# Nanobody substitutions against an Arf-GAP domain

The target was the Arf-GAP domain of Arf-GAP with GTPase, ANK repeat and PH domain-containing protein 1 from Xenopus laevis.

Target sequence: ALALQSIRNLPGNSHCVDCDAQSPDWASLNLGALMCIECSGIHRNLGTHLSRVRSLDLDDWPPELIKVMSAIGNELANSVWEGSSQGHVKPCSESPREEKERWIRAKYEQRLFLSPLPCRD

Starting nanobody (VHH), numbered sequentially along the chain: QVQLVETGGGLVQPGGSLRLSCTASGFDFSISFLHWVRQAPGKGLEWLSGIFPLLGFTFYADSVKGRFTISRDNAKNTLYLQMNSLQPDDTAVYFCAKAKSLAIPFEIAYWGQGTQVTVSS

Computed backbone of the complex, before any changes:
């Protein structure tokens, strides 16, 4: 649908949120982010409390989910989730799956790269 | 204009539970990053919990992790805080809060009026 094409065109959505592989076709509903098929498989292993995975091409998309995906996208998601690499090296599309899995678990299970939490006043 | 209205506070015995509600208007609730913050008598503000848009992740301060649960009902434009195992140190005014923008989700700019929670034997 035209709305899903608009999601693909959001800032950052031309590349996987976790490894920069081109043309990601899988979404995390919890993150509002797009990822490649290999990273999506790793996300499935995290569990739905951390990442609910859905295909842009193969699944039906109710309007409320399109709204969330249209509002977030990979650039915004990573402004939260990749505030600092903490000395870790982000994988690329050619990285072994094991390296991608270590990064993804560090990022979302351990929250190691998260931007600073509020500490005002 | 942004409005946040907290309800559900009150007096509770130690070990008890309360559920706070925050009804929101004047902004797109479903794509907002929302927070709970408290202020104990004579103390500064203490951030407690945050929730990512729509189906997103939850975040907790160490002091409340495991006892408090943040949730949202986008159909009712309502944010919740379930508080269990309450102790006298949880006595405070509890505020519902909204991030300044989605791009800076941990920078809080909008506050409700607060609801008093008193934990006393």
């Amino acid at each position: 649908a035209l709305a899903l094409q608009s999601i693909r065109n959001l800032p950052g959505n031309s590349h996987c949120v976790d490894c920069d592989a081109q043309s990601p076709d899988w979404a995390s509903l919890n993150l509002g982010a797009l990822m490649c098929i290999e990273c999506s498989g790793i996300h499935r292993n995290l569990g739905t409390h951390l990442s609910r995975v859905r295909s842009l091409d193969l699944d039906d998309w109710p309007p409320e989910l399109i709204k969330v995906m249209s509002a977030i996208g990979n650039e915004l998601a990573n402004s939260v989730w990749e505030g600092s690499s903490q000395g870790h090296v982000k994988p690329c599309s050619e990285s072994p799956r094991e390296e991608k899995e270590r990064w993804i678990r560090a990022k979302y299970e351990q929250r190691l790269f998260l931007s600073p939490l509020p500490c005002r006043d | 204009q942004v409005q946040l209205v907290e309800t559900g506070g009150g007096l509770v015995q130690p070990g008890g539970s309360l559920r706070l509600s925050c009804t929101a208007s004047g902004f797109d609730f479903s794509i907002s990053f929302l927070h709970w913050v408290r202020q104990a008598p004579g103390k500064g503000l203490e951030w407690l919990s945050g929730i990512f848009p729509l189906l997103g992740f939850t975040f907790y301060a160490d002091s409340v992790k495991g006892r408090f649960t943040i949730s949202r009902d986008n159909a009712k434009n309502t944010l919740y805080l379930q508080m269990n195992s309450l102790q006298p140190d949880d006595t405070a005014v509890y505020f519902c809060a909204k991030a300044k923008s989605l791009a800076i989700p941990f920078e809080i700019a909008y506050w409700g009026q607060g609801t008093q929670v008193t934990v006393s034997s």

All structures and binding effects described here were computed, not measured.

## The three CDR loops

The first variant combined D28W in the binder's CDR1 with F59V in CDR2. The starting design could not be placed reliably on the target, so its contacts were unknown. The variant was predicted to bind worse. Its own pose was also uncertain, and the starting sequence remained the working design.

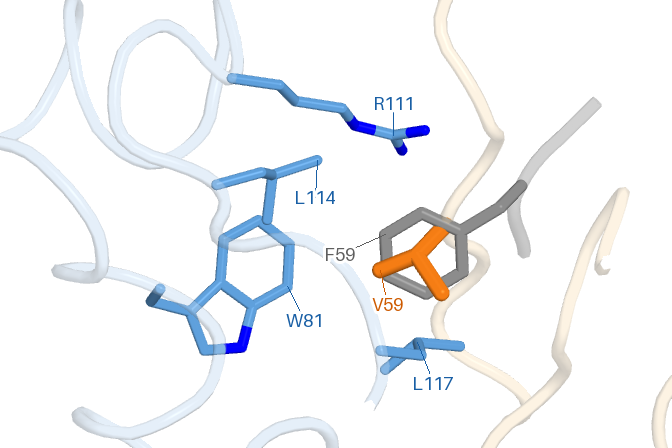
F59V is shown with target W81, R111, L114 and L117, with the old side chain in gray, the new one in orange and target residues in blue. Dashes in these pictures mark polar contacts in a single prediction; a bond that most other predictions lack is treated as absent in the text.

L55R exchanged a CDR2 leucine for a long, positively charged side chain. It was expected to reduce affinity. A preference for nonpolar residues here was plausible, although no dependable pose supported that reading.

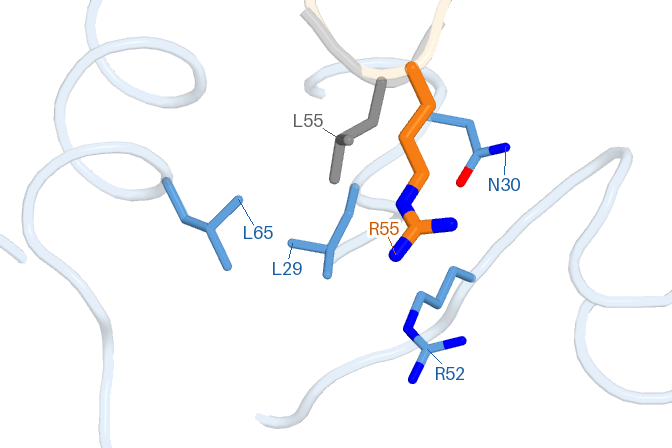
L55R is shown with target L29, N30, R52 and L65.

In CDR3, L102Y and F106Y replaced two hydrophobic residues with tyrosines. The pair was predicted to destabilize the complex. Hydroxyl groups are costly to bury without a partner, but the model was too uncertain to show whether that applied.

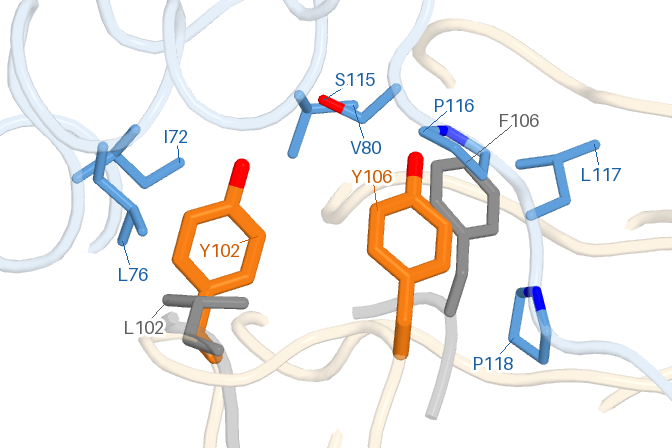
L102Y and F106Y are shown with target I72, L76, V80, L117 and P118.

F59D put a carboxylate in CDR2, while F106W enlarged an aromatic side chain in CDR3. Predicted binding was worse. With the pose unresolved, the loss had no structural explanation.

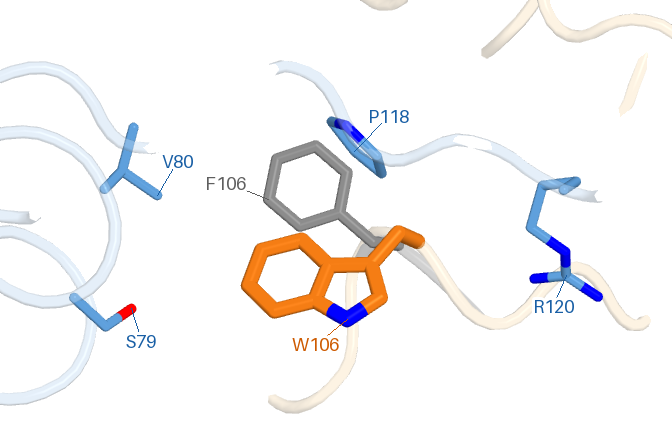
F106W is shown with target S79, V80, P118 and R120, with the old binder laid onto the new pose.

F57V and T58N removed a ring from CDR2 and placed an amide next door. Together they were expected to reduce affinity. No reliable contacts emerged to distinguish their effects.

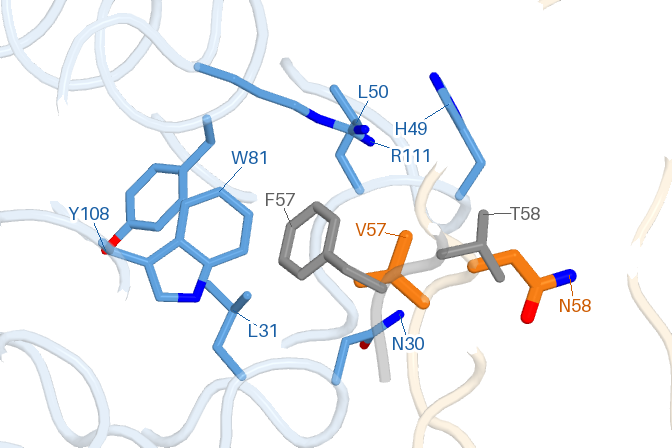
F57V and T58N are shown with target N30, L31, L50, W81 and R111.

F57V was then paired with L102V, which shortened a CDR3 side chain. Predicted binding was about the same, and the variant was not kept. A binder without a settled pose could apparently spare F57, unless L102V offset its loss.

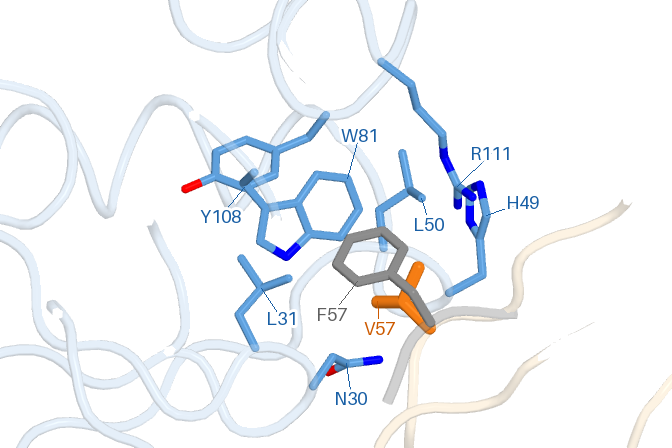
F57V is shown with target N30, L31, H49, L50 and W81.

H35M replaced a CDR1 histidine with methionine, and L55T made a CDR2 side chain smaller and more polar. This variant was predicted to destabilize the complex, and its placement stayed uncertain. The result echoed L55R, although H35M could also have been responsible.

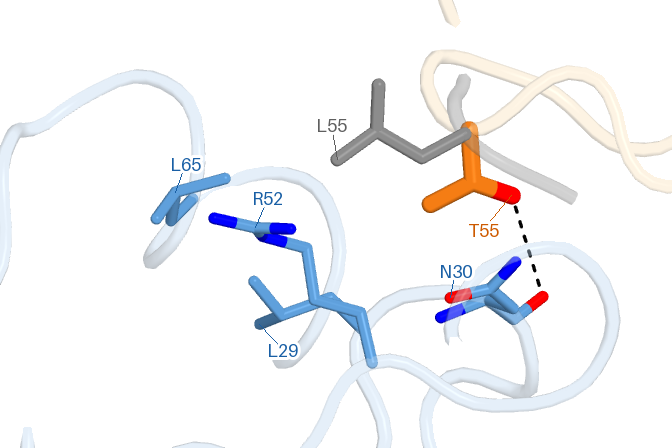
L55T is shown with target L29, N30, R52 and L65.

## The target helix around V68

S30L replaced a small polar CDR1 residue, whose contacts were unknown, with leucine. It was predicted to bind better and became the working design. The binder now had a credible pose, in which its L30 rested against target E64 and V68. Leucine probably supplied a nonpolar surface that serine lacked, suited to the valine and to the methylene groups of the glutamate.

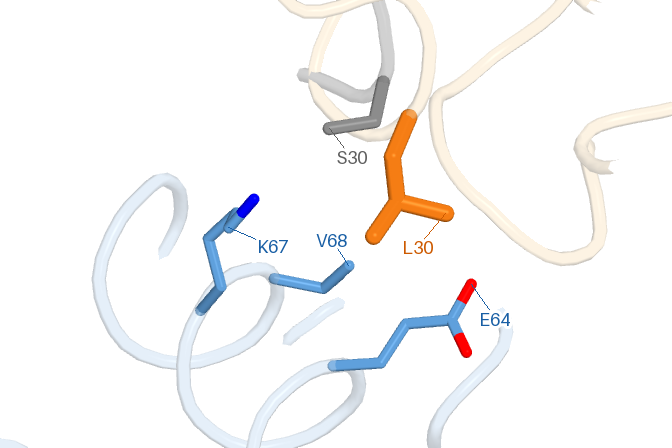
S30L is shown with target E64, K67 and V68.

Next came L54F in CDR2 and L102F in CDR3. Binder L54 had touched target L65 and V68, and binder L102 had touched target A71. The pair was expected to enhance affinity greatly, and both substitutions were carried forward. F54 kept the leucine's partners and added target E64, while F102 lay against target I72 and L76. Binder I31 lost contact with target V68. The larger rings may have covered the hydrophobic helical surface more fully, but this variant could not assign the gain to either one.

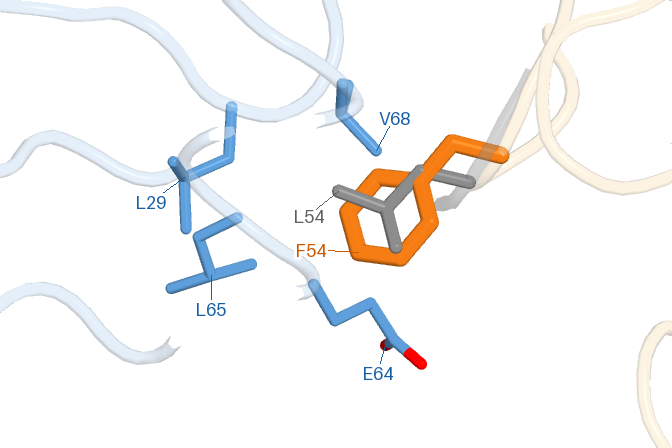
L54F is shown with target L29, E64, L65 and V68.

## CDR2 and its neighbors

T58D altered a CDR2 residue whose backbone formed a hydrogen bond with target R111. The variant was predicted to bind worse. D58 retained that bond and added a salt bridge to the same arginine, and binder I31 and P105 gained contacts with target V68 and L76, respectively. However, binder F52 came away from target V80, and binder F102 from target I72 and L76. The lost aromatic packing probably outweighed the new ion pair, which also had to pay for shedding water.

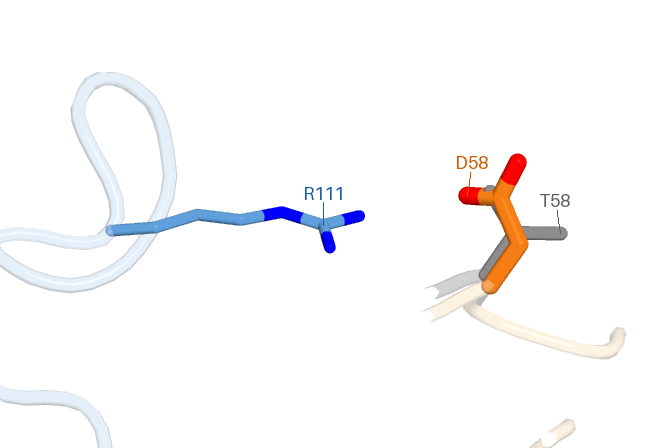
T58D is shown with target R111.

F54L was combined with I104H in CDR3. Binder F54 had covered target E64, L65 and V68, whereas I104 had no lasting partner. The variant was predicted to destabilize the complex severely. L54 reached only target V68, binder L55 lost target N30, and binder F102 lost target I72 and L76. New contacts did not compensate: binder D28 and I31 met target K67 and V68, and binder L45 formed a backbone hydrogen bond with target D121. Loss of the ring was the likelier cause, though it was not tested alone.

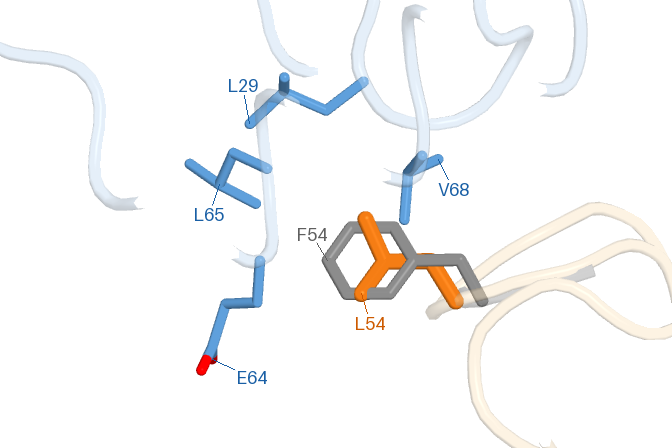
F54L is shown with target L29, E64, L65 and V68.

F52I changed a CDR2 ring that sat among target L31, I72 and V80. Predicted binding was far worse, and the binder could no longer be placed with confidence. Because isoleucine is also hydrophobic, this single substitution suggested that the reach and flat shape of phenylalanine were needed to bridge those residues.

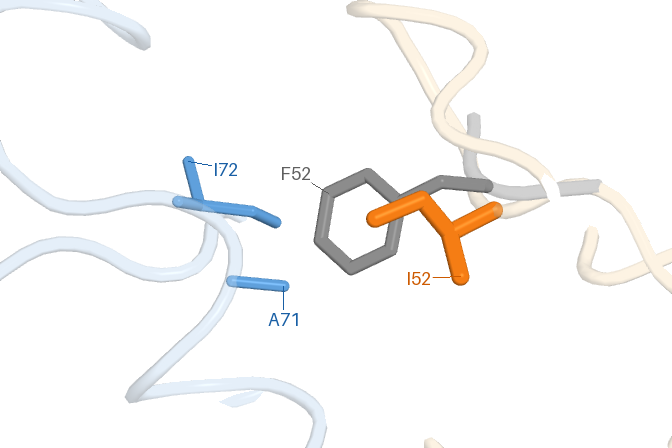
F52I is shown with target A71 and I72, with the old binder laid onto the new pose.

## CDR3 and the flanking contacts

L55A and F106G trimmed two binder side chains. L55 in CDR2 had contacted target L29, N30 and R52, and F106 in CDR3 had contacted target V80, L117 and P118. Expected affinity was essentially unchanged, and the working design stayed as it was. A55 kept only target N30, and G106 just grazed target P118. Binder F54 gained target L29, and binder I104 gained target S115 and P118, while binder F52 lost target I72 and binder F59 lost target V80 and L117. Repacking may have made up for the missing bulk.

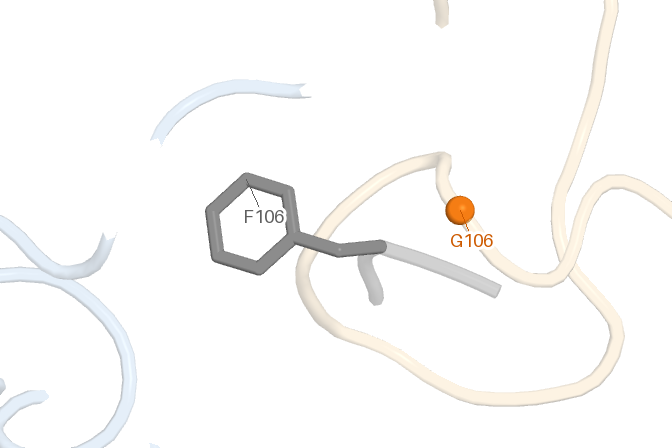
F106G is shown with the old binder laid onto the new pose and no target residue near enough to draw.

F102L and I104H both fell in CDR3, where F102 had leaned on target I72 and L76 and I104 made no persistent contact. The variant was predicted to bind slightly better and became the working design. L102 touched target A71 and L76, while H104 found no steady partner, so the contacts did not clearly explain the gain. A ring at position 102 appeared unnecessary. The tolerance of histidine here also pointed toward F54L as the source of the earlier loss with I104H.

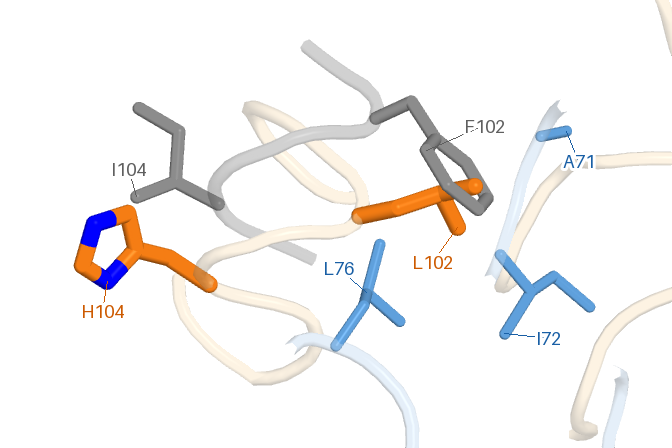
F102L and I104H are shown with target A71, I72 and L76.

## Loop surfaces and loop bases

L34M in CDR1 was paired with F54L. Binder L34 had no regular target contact, while F54 now lay against target L65 and V68. The pair was expected to reduce affinity sharply. L54 still touched both residues and added target L29, and binder D28 met target K67, but binder F59 lost target R111. These shifts hardly explained so large a drop. Leucine may have fitted the helix less closely than a ring, although an effect of M34 on the binder's own structure could not be excluded.

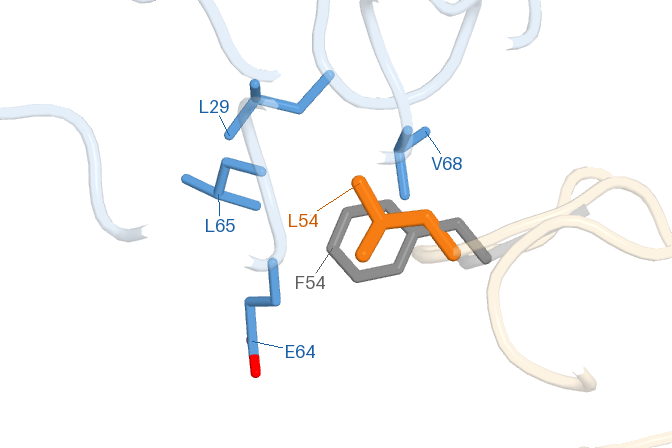
F54L is shown with target L29, E64, L65 and V68.

I31Y and P105H changed CDR1 and CDR3 together. Binder I31 had nestled against target K67, V68 and A71, and binder P105 against target V80. The variant was predicted to bind far worse and had no reliable pose. Tyrosine may have been too bulky beside the helix, or removing proline may have loosened CDR3.

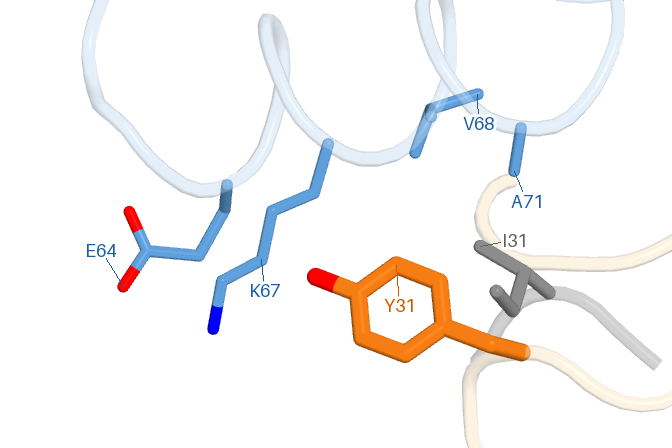
I31Y is shown with target E64, K67, V68 and A71.

F57D and F59E replaced two CDR2 rings with acidic side chains. F57 had touched target N30, L31, L50 and W81, and F59 had touched target W81, R111, L114 and L117. The pair was predicted to destabilize the complex greatly, leaving its geometry uncertain. Despite the nearby arginine, this patch was largely nonpolar and probably ill suited to carboxylates. Since F57V had once appeared in a neutral variant, the cause could have been the added charge or the loss of F59, rather than the loss of the F57 ring itself.

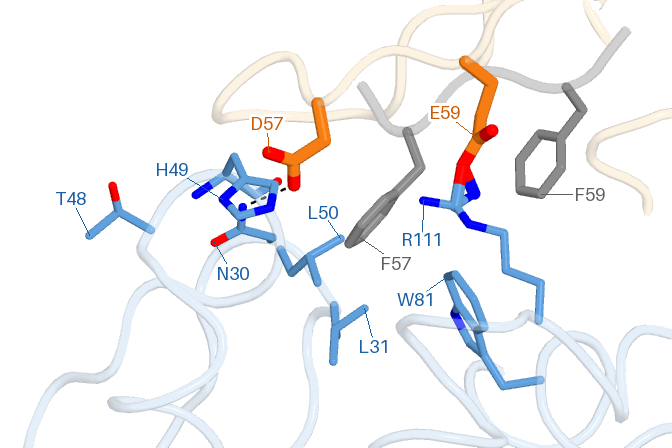
F57D and F59E are shown with target N30, L31, L50, W81 and R111.

A99G removed a methyl group at the base of CDR3, where alanine had no sustained target contact. Predicted binding was about the same, and the substitution was not adopted. G99 likewise lacked a steady partner, although binder L30 gained a contact with target K67. The methyl group probably contributed little to the interface.

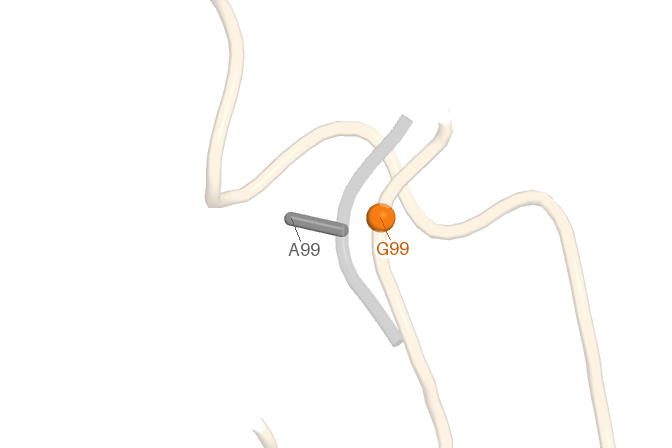
A99G is shown with no target residue near enough to draw.

## The whole interface

The best design carried S30L, L54F and I104H, with position 102 back at its original leucine. It was predicted to bind far better than the starting nanobody, and its interface was modelled with moderate confidence.

Final sequence: QVQLVETGGGLVQPGGSLRLSCTASGFDFLISFLHWVRQAPGKGLEWLSGIFPFLGFTFYADSVKGRFTISRDNAKNTLYLQMNSLQPDDTAVYFCAKAKSLAHPFEIAYWGQGTQVTVSS

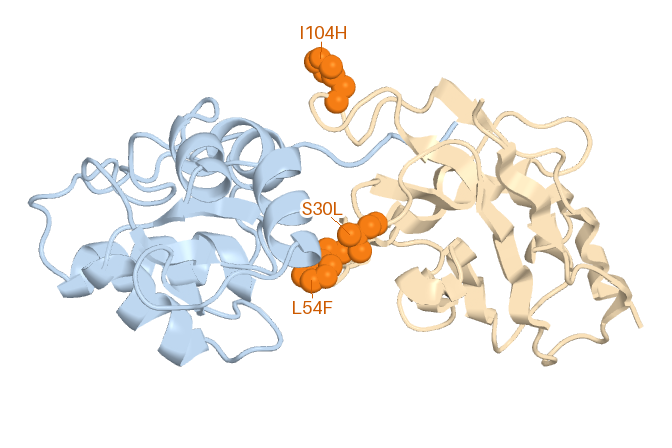
The final complex is shown with the target in pale blue, the binder in pale orange and the side chains that differ from the start as orange spheres.

For this target, the predictions favored a mostly hydrophobic binding surface built around aromatic residues in CDR2. The clearest evidence, from single substitutions, supported binder F52 against target L31, I72 and V80, and binder L30 against target E64 and V68. Paired substitutions consistently favored binder F54 over leucine beside target L65 and V68. Binder F57 and F59 covered the patch around target W81, and every variant that replaced F59 was predicted to bind worse, though each carried another change.

Around this core, the predictions were compatible with compact nonpolar residues at binder I31, L102 and P105, while L55 and F106 tolerated being trimmed together. The polar contacts were a salt bridge from binder D28 to target K67 and a hydrogen bond from the backbone of binder T58 to target R111.

The predictions argued against arginine at binder position 55, aspartate at 58 and isoleucine at 52. Less directly, they disfavored acids at 57 and 59, and added bulk at 31, 105 and 106. Above all, they favored leucine at 30 and phenylalanine at 52, 54 and 59, with that packing preserved even where a new salt bridge was within reach.